# Side-chain swaps in a minibinder for a Disks large PDZ domain

A lone histidine, projecting from a helix, stood out in a site otherwise built of strands and loops. The site belonged to the PDZ domain of Disks large homolog 1 from Caenorhabditis elegans, and the binder was a helical protein of 91 residues. All structures and outcomes here reflect how a structure prediction model saw the interface, and none was measured in a laboratory.

Target sequence: NIVLEKGHTGLGFSITGGMDQPTEDGDTSIYVTNIIEGGAALADGRMRKNDIITAVNNTNCENVKHEVAVNALKSSGNVVSLSLKRRK

Starting binder: SEEERFKEVLKDVQIVINSLYWSWRKYKNEEEAERAVRKEGVIEAREYREEGISRELLERVLNRLLEFFKDDPLLRKIVSIFKDTVLAVLQ

In silico complex, binder last:
Amino acid sequence: NIVLEKGHTGLGFSITGGMDQPTEDGDTSIYVTNIIEGGAALADGRMRKNDIITAVNNTNCENVKHEVAVNALKSSGNVVSLSLKRRK
Amino acid sequence: SEEERFKEVLKDVQIVINSLYWSWRKYKNEEEAERAVRKEGVIEAREYREEGISRELLERVLNRLLEFFKDDPLLRKIVSIFKDTVLAVLQ
């Protein structure tokens, strides 16, 4: 897990994927796609492009629609706990 | 193996295409959205070159994605623009 603080600049990353956008091999994971200069994720330094978000705080992000993950990130408080894994 | 490499590259490229799909709606008009796809294509093509991914392999991957998205006009447009850009950079 990593813990980020949004602050004024926000979390500073984008996501893609979800049950409504599986890859050709059927993978429904939520992927990190952009890590934005000046944002919390870049400042922390642990997150990487193509990391998989498996949970946001207490919200499971495995096998969920894209909007579920978006809403979990939006509705999180100032301090956000992210469960991540890397594709192998 | 050659098959494992193809599947690996296919997944990596599709993640990029899927990201471009969600970004598309954020642009003011279609021209701006298309320009963003081309810009990402240039960036990704350079990374593919550094990783030693051949132009031939990328063409096979992108053609496979065109078939995968045969029923989605927006995704097909995104793949087409991305493919044209990447293959031009890698010439």

The binder's first helix lay across target strand residues T16, Y31 and T33, reaching the histidine, H66, at one end and an acidic loop at the other. Each mutant was made from, and compared with, the best design so far, called the working design. Swaps always refer to the binder.

## S19->A

The predicted effect of S19->A was strongly negative. In helix 1, the serine had packed against target T16 and T33, hydrogen bonding to T33 and, through its backbone, to T16. The mutant had no reliable pose. Losing the hydroxyl may have mattered in this background, although that did not establish a general need for it.

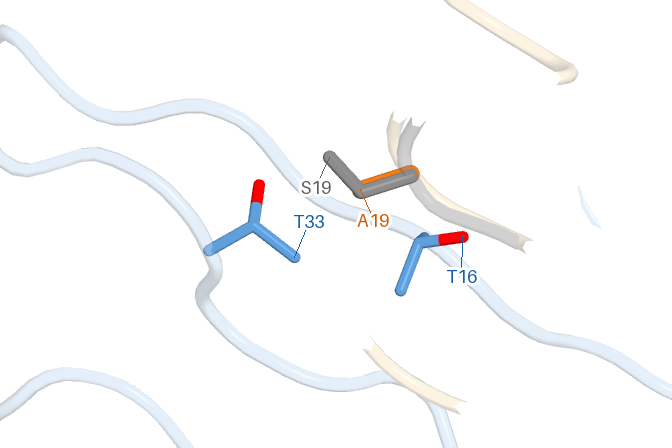
S19->A overlaid on the working design's pose near target T16 and T33, with the old side chain gray, the new one orange and target residues blue. Dashes in these pictures mark polar contacts in a single prediction; only those that persist from model to model count as bonds in the text.

## E44->T

E44->T left the predicted likelihood of binding about the same. The helix 2 glutamate had formed a salt bridge with target K49, whereas threonine made no lasting contact. That charge pair appeared dispensable, and the swap was not kept.

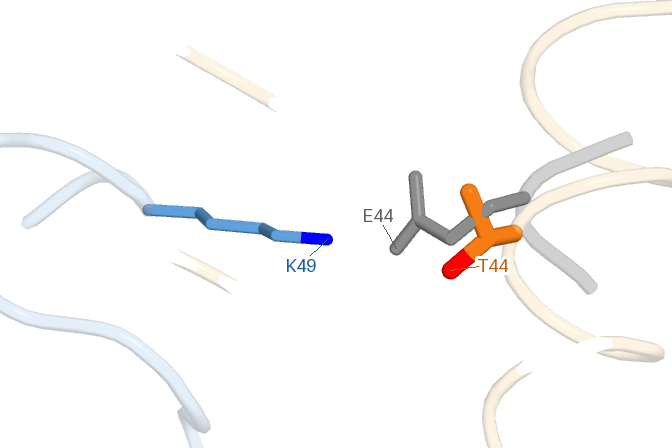
E44->T beside target K49.

## V16->Q

With V16->Q, the binder was more likely to bind, by the model. Valine at this helix 1 position had made no consistent contact with the target. Glutamine hydrogen bonded to target K49, probably because its longer side chain could bring an amide oxygen to the lysine. This mutant became the working design.

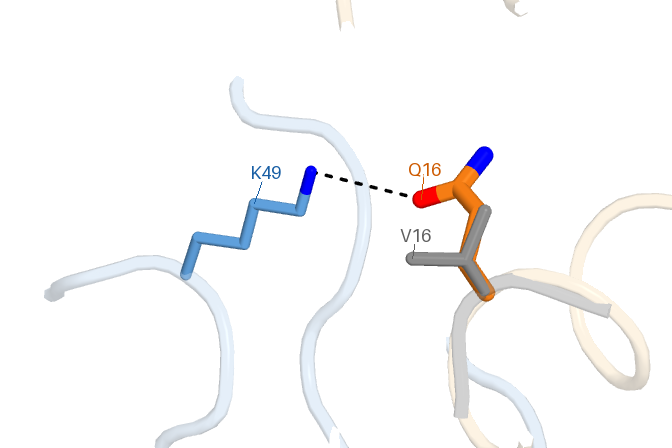
V16->Q beside target K49.

## E8->D

The predicted effect of E8->D was neutral. Shortening this helix 1 acid exchanged a salt bridge with target K88 for a glancing contact with target R87. Binder N18 also lost its hydrogen bond to the backbone of target Q21. Neither interaction seemed essential by itself, and E8 stayed.

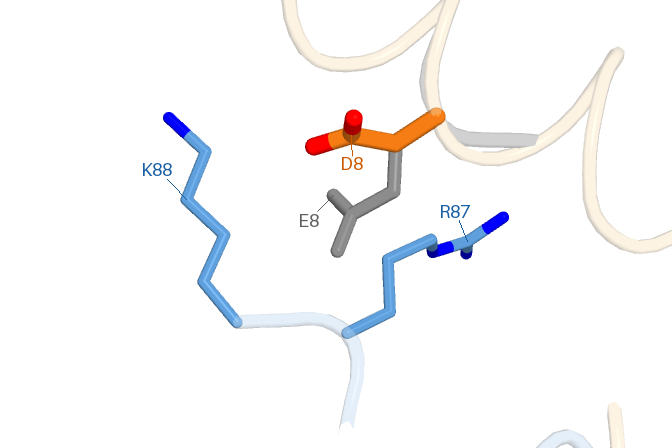
E8->D with target R87 and K88.

## D12->Y

D12->Y brought neither a predicted gain nor a loss. The helix 1 aspartate had paired with target R87, while tyrosine rested against target N50. The new packing may have offset the lost salt bridge, or both may have mattered little. D12 was retained.

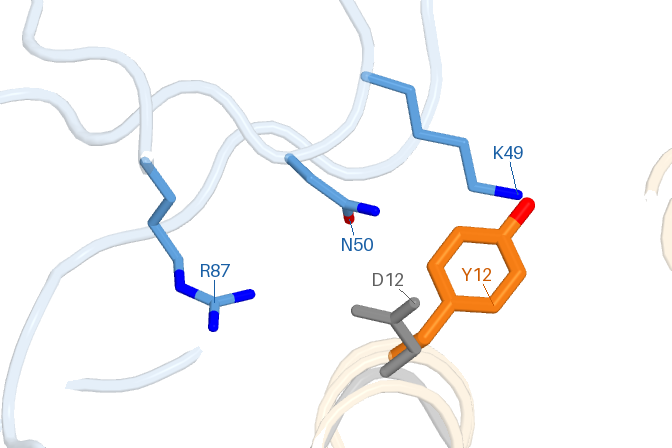
D12->Y among target K49, N50 and R87.

## I15->M

I15->M produced a predicted loss. Isoleucine, in the middle of helix 1, had packed against target Y31, and methionine touched both Y31 and N50. However, binder Q16 lost its hydrogen bond to target K49, and binder S19 lost its packing against target T16 and its hydrogen bond to T33. The longer side chain may have shifted the helix at its neighbours' expense, and it was set aside.

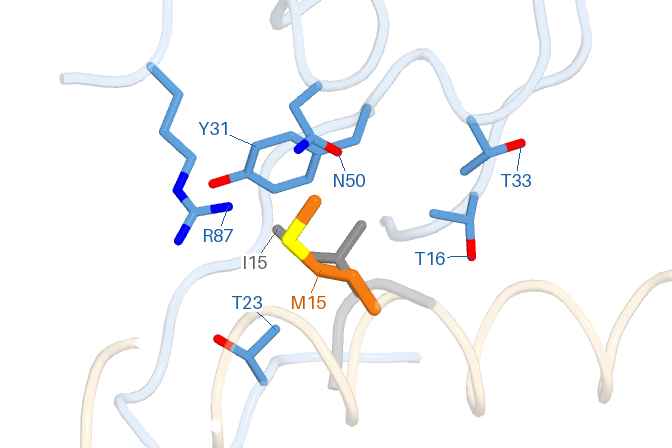
I15->M with target residues including Y31, T33 and N50.

## N18->S + S19->Q

The N18->S + S19->Q mutant was far less likely to bind, by the model. N18 had packed against target Q21 and hydrogen bonded to its backbone, while its own backbone bonded to target T16 and Q21. S19 had sat against target T16 and T33. No dependable pose remained, and the loss could not be assigned to either helix 1 swap alone.

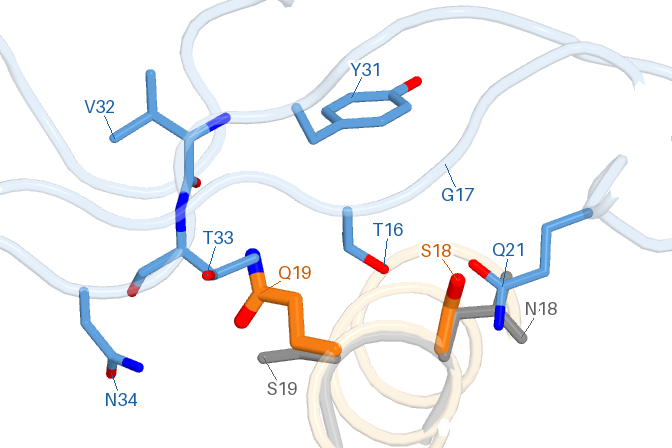
N18->S + S19->Q overlaid on the working design's pose near target T16, Q21 and T33.

## I15->N + W22->T

A large predicted loss followed I15->N + W22->T. Binder I15 had covered target Y31, and W22, farther along helix 1, had packed against target T16, Q21 and H66 and hydrogen bonded to Q21. The model could not place the mutant with confidence. Both swaps replaced hydrophobic surface with polar groups, a plausible cause, but their shares were not separable.

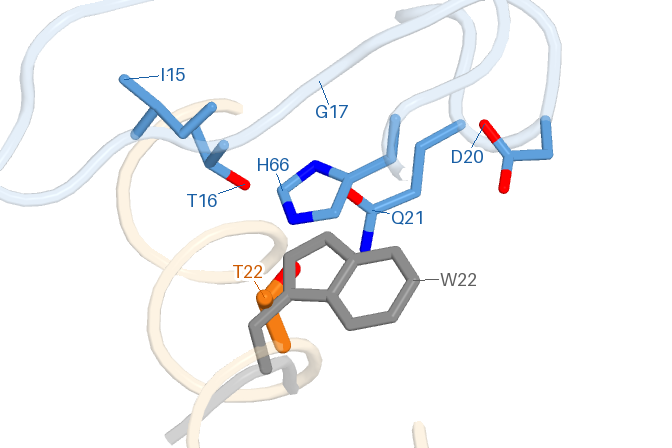
The W22->T swap overlaid on the working design's pose near target T16, Q21 and H66.

## N18->D

For N18->D, the predicted effect was strongly negative. The asparagine's contacts with target T16 and Q21 gave way to an uncertain pose. Aspartate has nearly the same shape but lacks the amide hydrogen bond donor and carries a negative charge. That probably suited it poorly to a spot against the target's backbone, near an acidic loop.

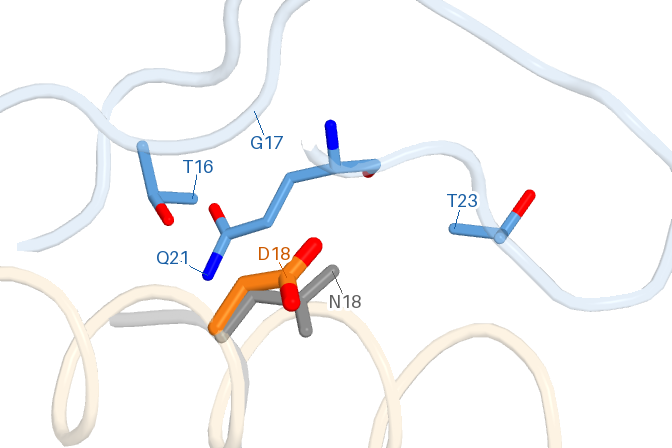
N18->D overlaid on the working design's pose near target T16, G17, Q21 and T23.

## N18->R

N18->R made the binder less likely to bind, by the model, though the drop was smaller than with aspartate. Again no trustworthy pose replaced the contacts with target T16 and Q21. Arginine can donate hydrogen bonds, but it is long and charged. Since both charges fared poorly, the position appeared to prefer a compact, neutral amide, and N18 stayed.

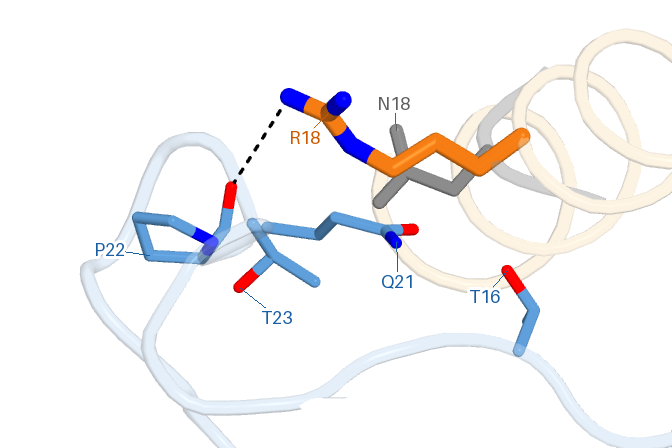
N18->R with target T16, Q21, P22 and T23.

## L10->I

L10->I made no appreciable predicted difference. The helix 1 leucine had only grazed target E24 in the working design, and isoleucine had no persistent contact. The position seemed peripheral, and the swap was dropped.

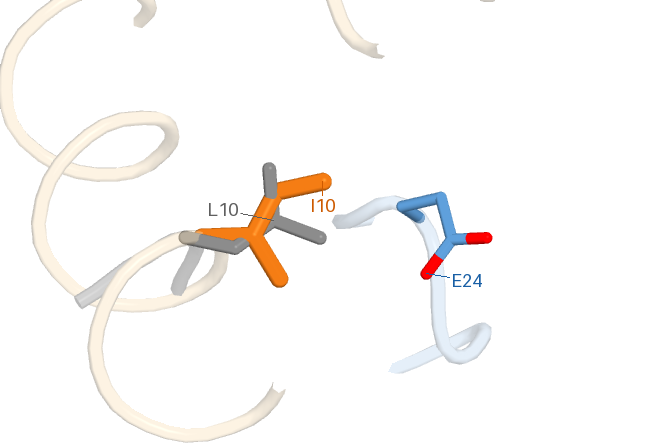
L10->I near target E24.

## L75->N

L75->N gave a predicted gain and was carried into the working design. Neither leucine nor asparagine at this helix 4 position made steady contact with the target, so the contacts did not explain the result.

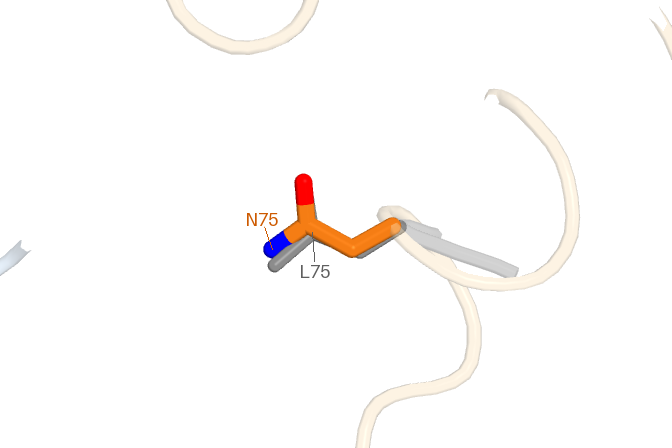
L75->N, with no target residue close enough to be drawn.

## S19->A + K70->R

The predicted effect of S19->A + K70->R was negligible. Alanine lacked the serine's hydrogen bond to target T33 but kept the backbone bond to target T16 and the packing against both threonines. Position 70, in a binder loop, stayed clear of the target with either residue.

The same alanine had caused a large predicted loss in the starting design. Q16, N75 or R70 may have made the hydroxyl dispensable, but no mutant distinguished among them. The pair was not adopted.

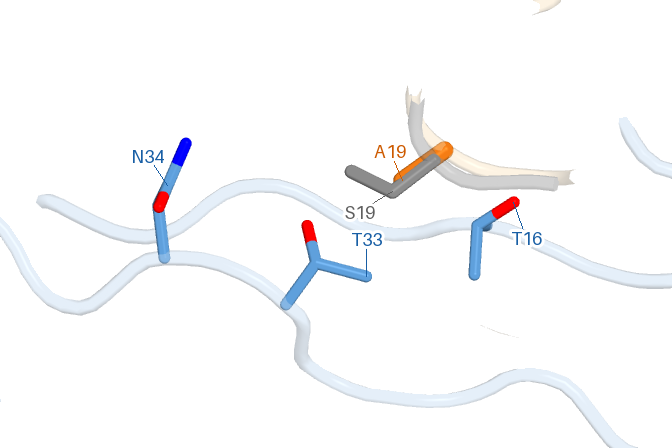
The S19->A swap with target T16, T33 and N34.

## Q14->N + G41->A

For Q14->N + G41->A, the predicted effect was positive. In helix 1, the shorter amide kept the packing against target T23 and the hydrogen bond to the backbone of target E24, but no longer packed against E24. Position 41, in helix 2, had no stable target contact before or after. Elsewhere, binder I15 gained packing against target N50, and binder F68 against target T23.

Asparagine may have let the loop settle closer, and alanine may have steadied its helix, but neither swap was tested alone. Both entered the working design.

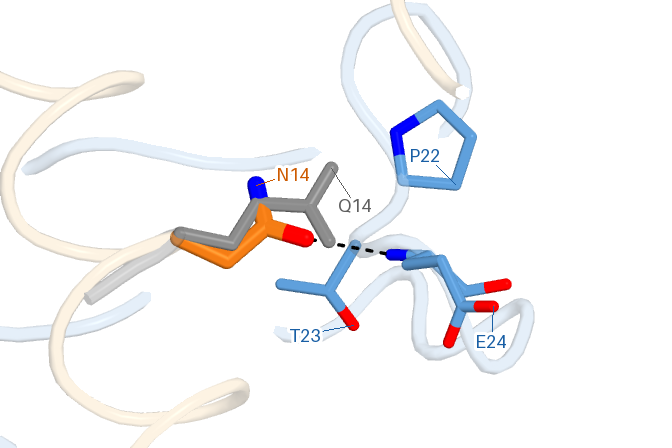
The Q14->N swap beside target P22, T23 and E24.

## S19->Y

S19->Y led to a predicted loss. Tyrosine kept the serine's backbone bond to target T16 and its packing against T16 and T33, added packing against target S14 and N34, and hydrogen bonded to N34. Binder E47 gained a salt bridge with target K49, while binder F68 lost contact with target T23. The bulky ring may have tilted the binder away from that loop, so the added contacts did not earn it a place.

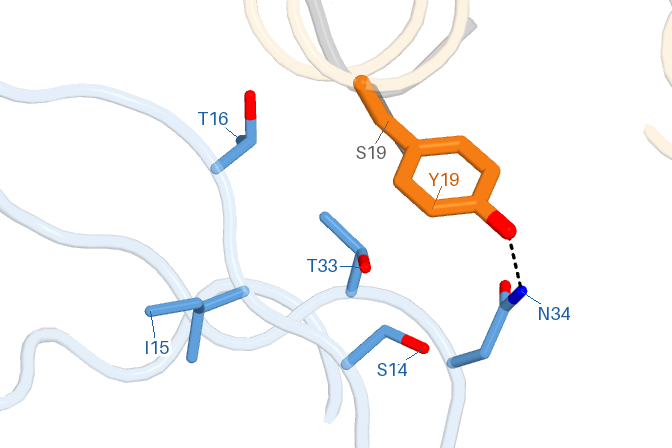
S19->Y with target S14, I15, T16, T33 and N34.

## W22->S

By the model, W22->S left the binder much less likely to bind. The tryptophan had spanned target T16, Q21 and H66 and hydrogen bonded to Q21, whereas the serine mutant had no credible pose. This single swap suggested that the broad indole ring was an anchor, consistent with the earlier loss when threonine occupied the position. W22 was retained.

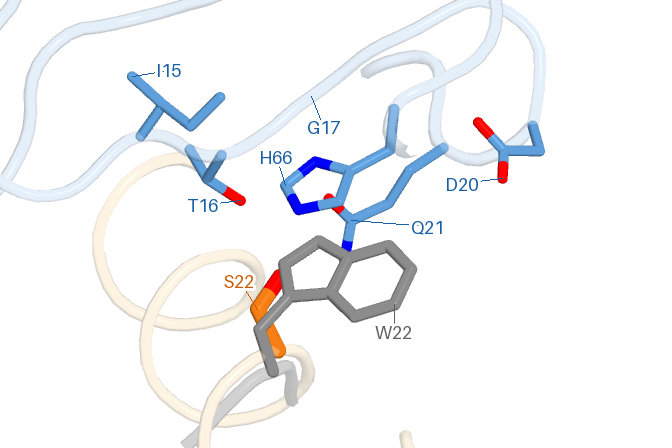
W22->S overlaid on the working design's pose near target T16, Q21 and H66.

## The final design

The best design carried Q14->N + V16->Q + G41->A + L75->N. It was far more likely to bind than the starting design, by the model, and its interface was predicted with confidence.

Final binder: SEEERFKEVLKDVNIQINSLYWSWRKYKNEEEAERAVRKEAVIEAREYREEGISRELLERVLNRLLEFFKDDPLNRKIVSIFKDTVLAVLQ

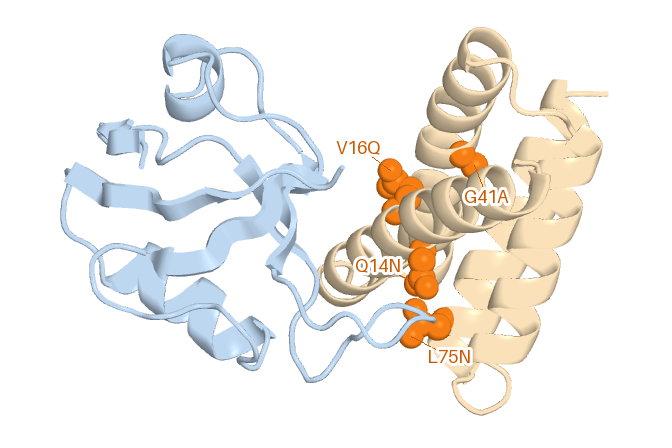
The whole final complex, with the target pale blue, the binder pale orange and side chains that differ from the start as orange spheres.

## What this target wants from a binder

The predictions favored a helix laid closely across target T16, Q21, Y31 and T33. At binder position 22 they favored a large aromatic side chain, tryptophan, reaching target H66, and at 18 a neutral asparagine against target Q21. Position 19 suited a small residue, with serine the safer choice and alanine tolerated in only one background. Isoleucine at 15, against target Y31 and N50, was preferred to methionine.

Around this core, the model favored glutamine at 16, reaching target K49. It also favored N75, for no evident reason, and N14 with A41 as a pair. Binder K11 and R64 paired with the target's acidic loop and F68 packed against it, but these were never varied. The salt bridges from binder E8, D12 and E44 could each be given up with little predicted effect.

The predictions argued against a small residue at 22, a charge at 18 and bulk at 19. They also argued against pursuing extra contacts for their own sake, since M15 and Y19 each touched more of the target yet gave a predicted loss.